# Editing a minibinder against a sponge ribonuclease H1-like protein

We start with a 63-residue minibinder that lays one of its strands alongside a strand of its target, ribonuclease H1-like isoform X1 from Dysidea avara.

The target: MAATRVVLVTGCIYKNYRRPAPLVDRMLVRLKGMTTTDTYWSGHSYRLMSSDKPNTVYCDGSCLRNGRSDAVAGIGVYWSLDSKYNISETLKLPSRPTNNMAELIAIIRAVQSAIEQGMSSVQVVTDSRYSVLSLNADLTSPKKIPNRELIAELQEICSHKDIKVSLMLVKGHDDCEGNKMADKLATDAAKRG

The starting binder: MEIFRSPDGNLVVHGHKVRGRPVYVLDAELAAKIKSEEEKRRLVEFLRENGFDTEQVRKVLRR

Binder residues Tyr24, Leu26 and Ala28 form backbone hydrogen bonds with the target strand at Leu167 and Leu169. On one flank, the binder's His16 and Val18 rest against target helices; on the other, its Phe52 and Gln56 lie over the target's sheet. All structures and effects on binding here are computed, not measured. Each round edits the current lead, the best design so far.

Round 1. Y24V replaces a tyrosine whose backbone pairs with target Leu167. The predicted loss is large, and the binder cannot be placed reliably. Valine offers the same backbone groups, so the ring may help support the binder's fold.

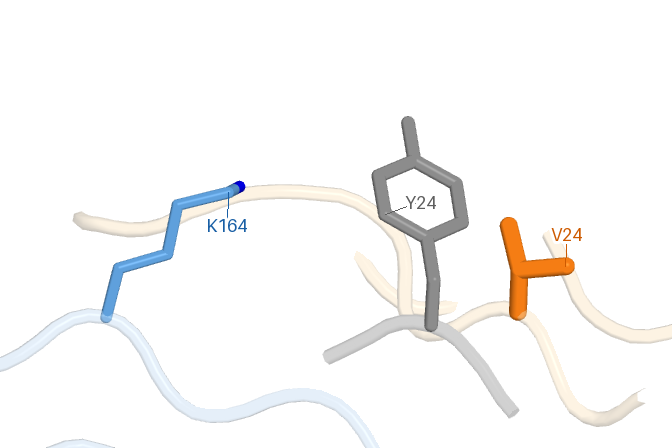
Y24V near target Lys164, with the old side chain gray, the new one orange and target residues blue. Only one of the repeated predictions is pictured each time, with dashes for its possible hydrogen bonds; only those that persist from model to model count as bonds in the text.

Round 2. P7E changes a loop proline with no lasting target contact. Predicted affinity increases, making this the current lead. Glu7 has no stable partner either. Elsewhere, binder Asp53 picks up target Pro54 and binder Ala28 leaves target Met168, but neither shift clearly explains the gain.

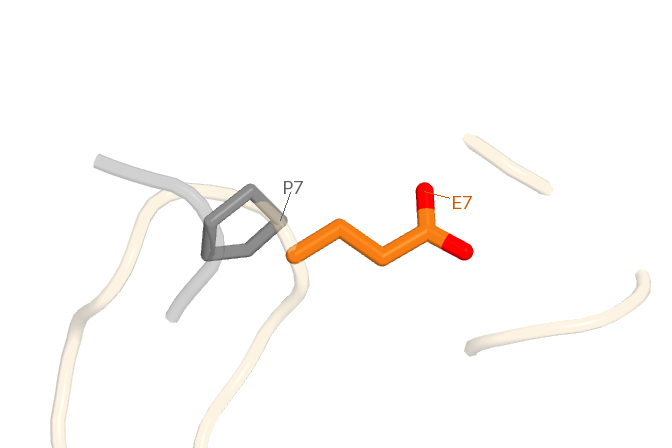
P7E, with no target residue close enough to draw.

Round 3. G51N and V57W enlarge residues that graze target Pro54 and Met168, respectively. The pair is computed to be unfavorable. Asn51 still only grazes, while Trp57 now presses against target Met168. Extra bulk at either site may strain the binder.

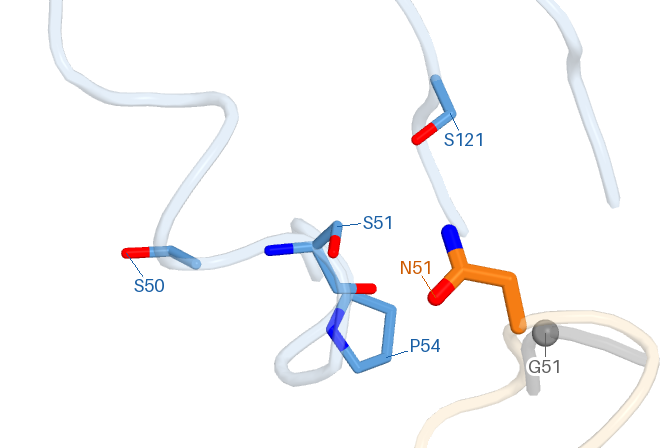
G51N with target Ser50, Ser51, Pro54 and Ser121.

Round 4. Y24R revisits the backbone partner of target Leu167, while E49M changes a helix residue without a regular target partner. Predicted affinity decreases sharply, and no dependable pose emerges. Given the first round, losing the tyrosine is the likelier cause.

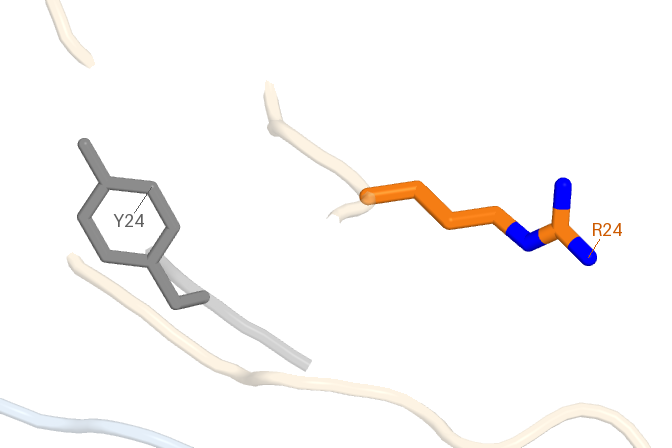
Y24R, with no target residue within drawing distance.

Round 5. Y24G strips the side chain from that same position, and D53N neutralizes an aspartate contacting target Pro54, Thr56 and Gln123. We get a large predicted loss and an uncertain placement. Glycine could loosen the pairing strand, though either edit may contribute.

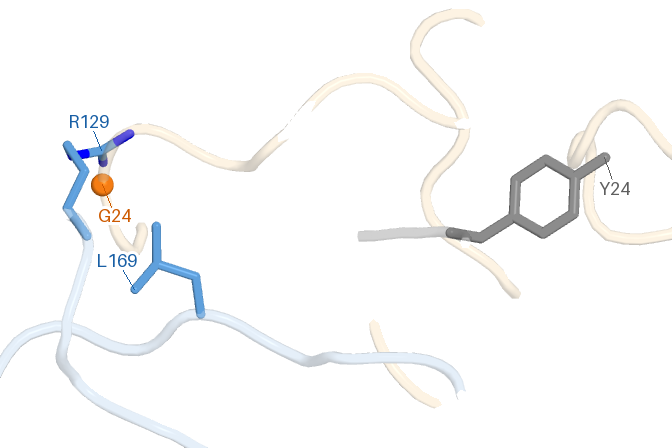
Y24G with target Arg129 and Leu169.

Round 6. D27R replaces the salt-bridge partner of target Arg129, and R63N alters the binder's last residue, which has no persistent contact at this stage. Together they are computed to be strongly unfavorable. The pose becomes unreliable, plausibly because two positive charges would now face each other.

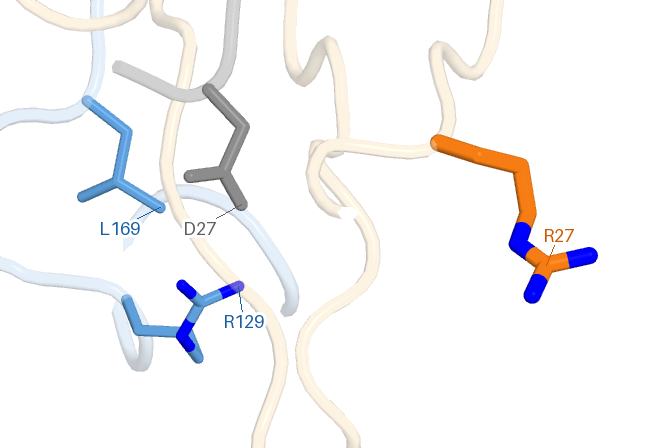
D27R beside target Arg129 and Leu169.

Round 7. D27T alone swaps the aspartate facing target Arg129 for a neutral residue. Predicted affinity decreases steeply, leaving no trustworthy pose. Threonine generally suits strands, so the missing salt bridge is the likely explanation.

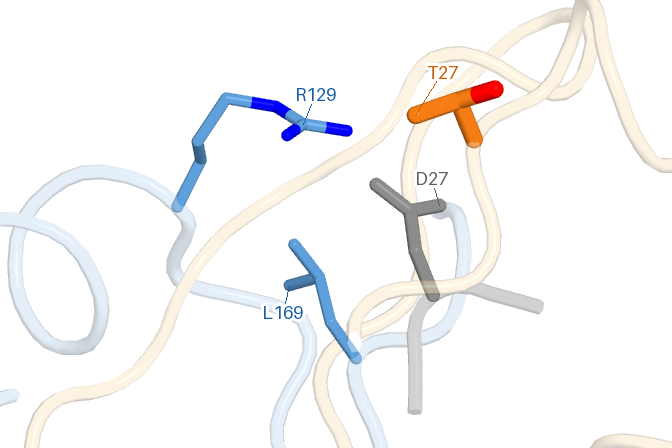
D27T beside target Arg129 and Leu169.

Round 8. H16F replaces a histidine that touches target Leu135 and hydrogen-bonds to Asn136; Q56L replaces a glutamine lying against target Met168. The result is a predicted gain, and both edits enter the current lead. Phe16 loses the hydrogen bond but keeps both neighbors and adds target Val132. Leu56 stays against target Met168, while binder Val23 leaves target Cys158. Both new side chains probably suit their nonpolar partners, though we cannot divide the credit.

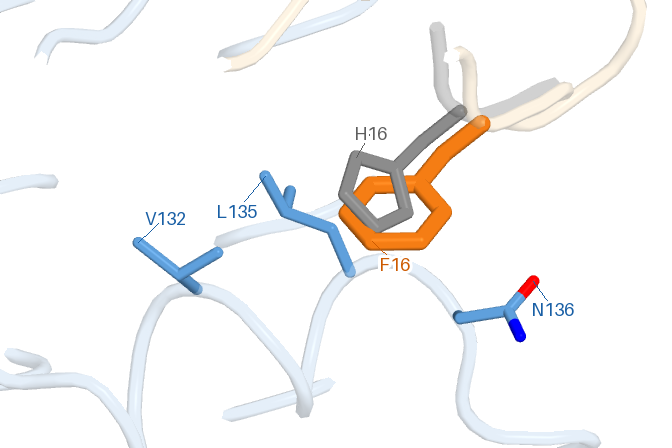
H16F with target Val132, Leu135 and Asn136.

Round 9. R21I removes an arginine contacting target Ser159 and Lys161. L26N changes a leucine that covers target Met168 and pairs with the target backbone at Leu167 and Leu169. A heavy predicted loss follows, with no clear binding position. Polar asparagine may suit the methionine poorly, and isoleucine cannot make the arginine's hydrogen bond.

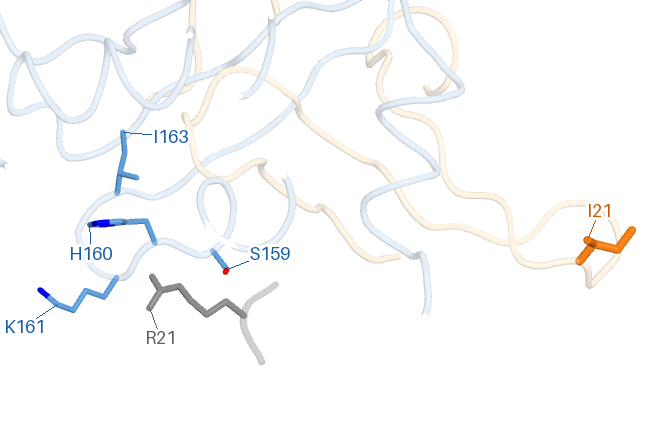
R21I with target Ser159, His160, Lys161 and Ile163.

Round 10. R19Y changes a loop arginine resting on target Gln155 and Glu156, and L26H changes the leucine over target Met168. This is computed to be highly unfavorable, and the complex is poorly defined. Suspicion falls again on a polar residue at binder position 26, although that edit is not isolated.

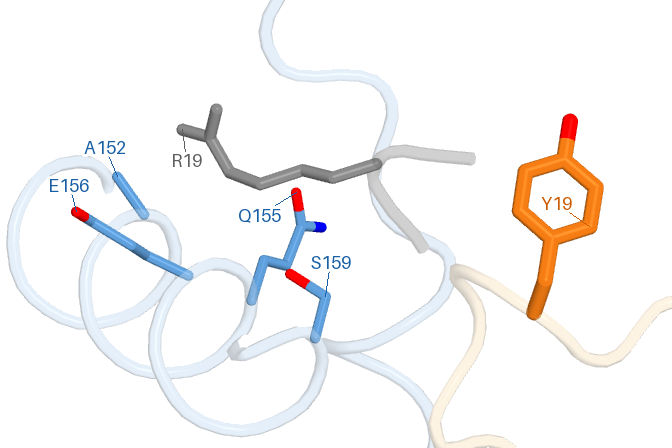
R19Y with target Ala152, Gln155, Glu156 and Ser159.

Round 11. P22Q replaces a strand proline lacking a consistent target contact, while L56S shortens the other leucine on target Met168. Predicted affinity decreases greatly, with no reliable placement. Serine may leave the methionine uncovered, or the proline may be needed to shape the strand.

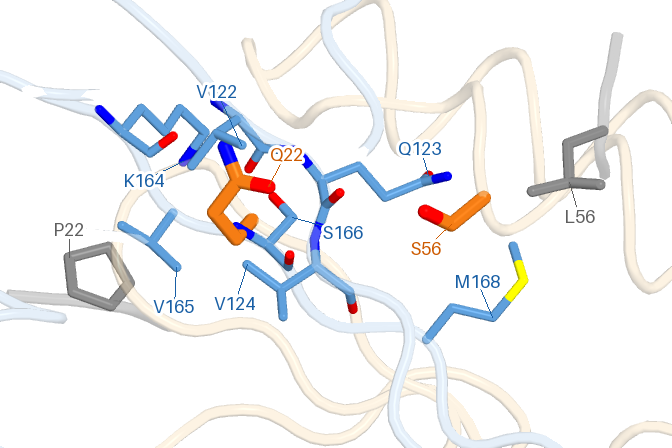
L56S and P22Q with target residues including Gln123, Lys164, Ser166 and Met168.

Round 12. V25L adds one carbon to a valine nestled against target Val132 and Leu167. The predicted loss is large. Leu25 keeps both contacts and reaches target Leu169, but binder Phe16 loses target Val132. The larger side chain seems to crowd its neighbor in an already filled space.

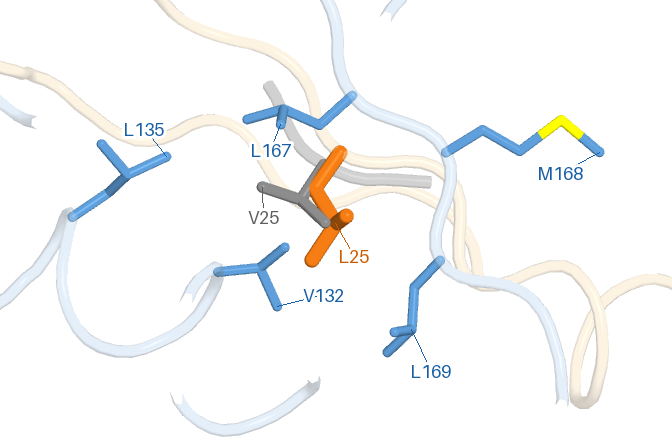
V25L among target Val132, Leu135, Leu167, Met168 and Leu169.

Round 13. L26H returns over target Met168, now with F52D, which replaces a ring lying on target Gln123, Ser166 and Leu167. The combination is computed to be very unfavorable and yields no credible pose. Making both nonpolar residues polar probably undermines packing across the target's sheet.

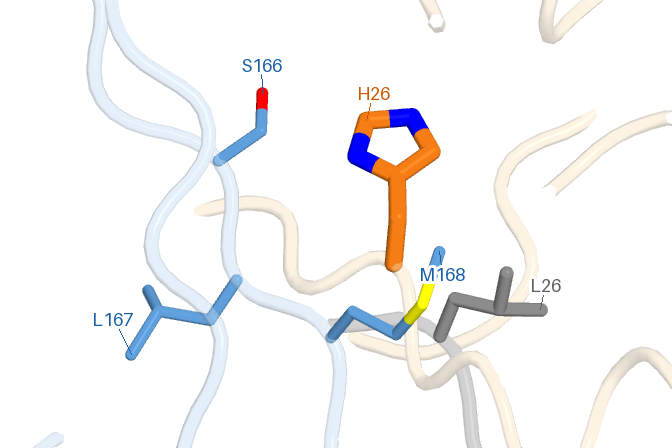
L26H with target Ser166, Leu167 and Met168.

Round 14. D27S changes the partner of target Arg129, and G51R replaces a glycine that brushes target Pro54 and Gln123. Predicted affinity decreases. Ser27 only skims target Leu169, and Arg51 only skims target Pro54. The lost salt bridge is a likely contributor, as in round 7.

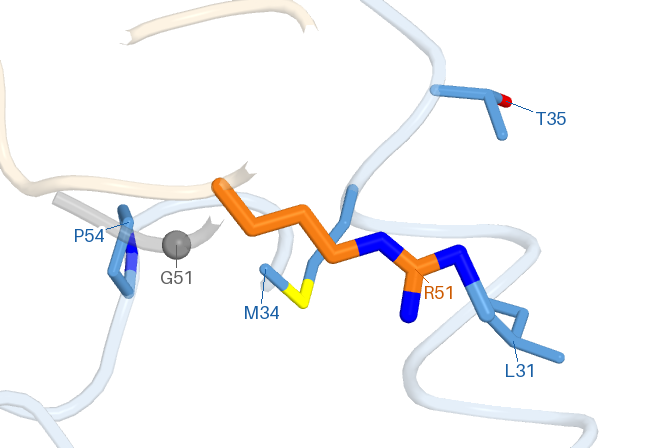
G51R with target Leu31, Met34, Thr35 and Pro54.

Round 15. R19N shortens the arginine on target Gln155 and Glu156, while N50R lengthens a helix residue whose backbone hydrogen-bonds to target Ser166. The pair is computed to be favorable and joins the current lead. Asn19 now hydrogen-bonds to target Ser159, and Arg50 keeps the backbone bond. The new hydrogen bond may help, but this round cannot separate the edits.

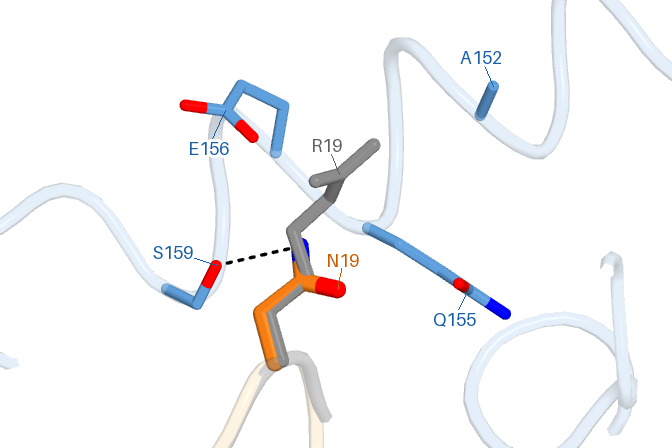
R19N with target Ala152, Gln155, Glu156 and Ser159.

Round 16. V18H replaces a valine against target Leu135, Gln155 and Ser159; D53H replaces the aspartate contacting target Lys53, Pro54, Thr56 and Gln123. We see a large predicted loss. His18 retains only target Gln155, His53 loses target Lys53 and Thr56, and binder Arg50 loses its backbone bond. New packing by binder Val23 and Val60 does not compensate. The rings may fit poorly where compact residues sat.

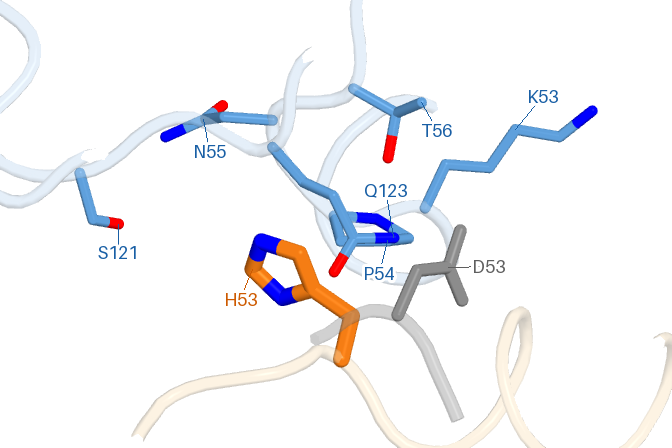
D53H with target residues including Lys53, Pro54, Thr56 and Gln123.

Round 17. R50N restores asparagine where the binder backbone bonds to target Ser166. Predicted affinity decreases. Asn50 hydrogen-bonds to target Lys164 instead. This single reversal suggests that Arg50 contributes in its own right, at least alongside Asn19, though a backbone contact does not tell us why.

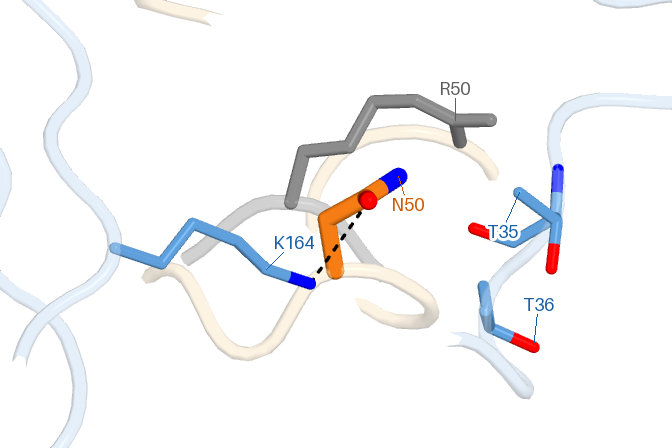
R50N with target Thr35, Thr36 and Lys164.

Round 18. L26I reshapes the leucine over target Met168, and D27E lengthens the acid paired with target Arg129. The outcome is a predicted loss. Both positions keep their contacts; binder Ala28 regains target Met168, while binder Arg50 loses its bond to target Ser166. Perhaps the altered shapes nudge the binder out of alignment.

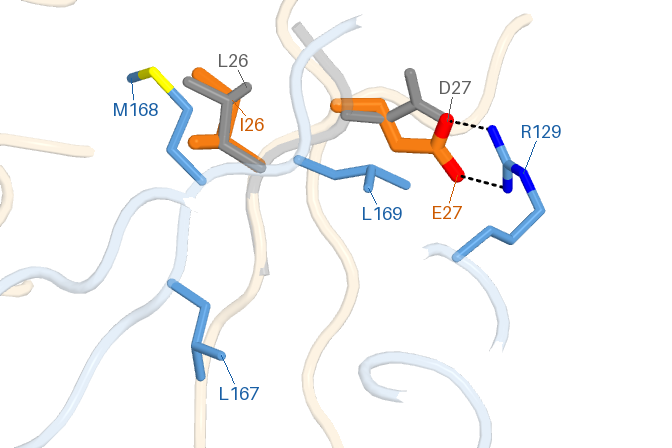
L26I and D27E with target Arg129, Leu167, Met168 and Leu169.

The best design overall comes from round 15 and carries P7E, H16F, R19N, N50R and Q56L. It shows a large predicted gain over the start, with a confidently modelled interface.

Its sequence: MEIFRSEDGNLVVHGFKVNGRPVYVLDAELAAKIKSEEEKRRLVEFLRERGFDTELVRKVLRR

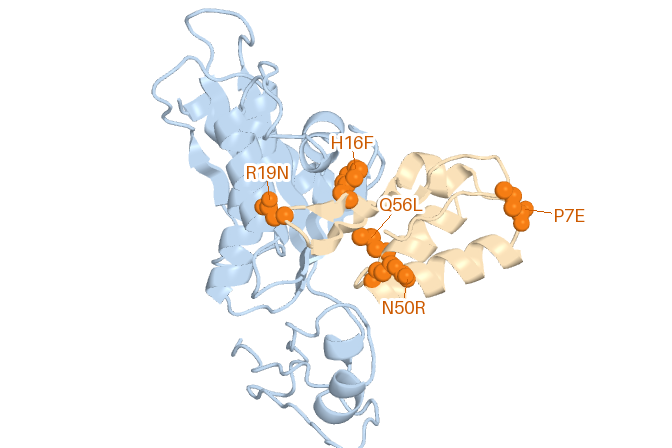
The final complex, target pale blue and binder pale orange, with side chains that differ from the start as orange spheres.

So what does this target want? The predictions favor a binder strand paired with target Leu167 and Leu169. That strand carries tyrosine at 24, a compact valine at 25, leucine at 26 over target Met168, and aspartate at 27 facing target Arg129.

Around the strand, they favor nonpolar cover: binder Phe16 and Val18 against the helices, and Phe52 and Leu56 over the sheet. The preferred rim is polar, with binder Asn19, Arg50 and Asp53 making hydrogen bonds. In the final model, binder Glu55 and Arg63 also form salt bridges with target Lys53 and Asp174.

The clearest things to avoid in the binder are replacing Tyr24, enlarging Val25 and removing the charge at 27. Paired edits also argue, less directly, against polar residues at 18, 26, 52 and 56, and against replacing Gly51. An added contact alone is no assurance of a predicted gain.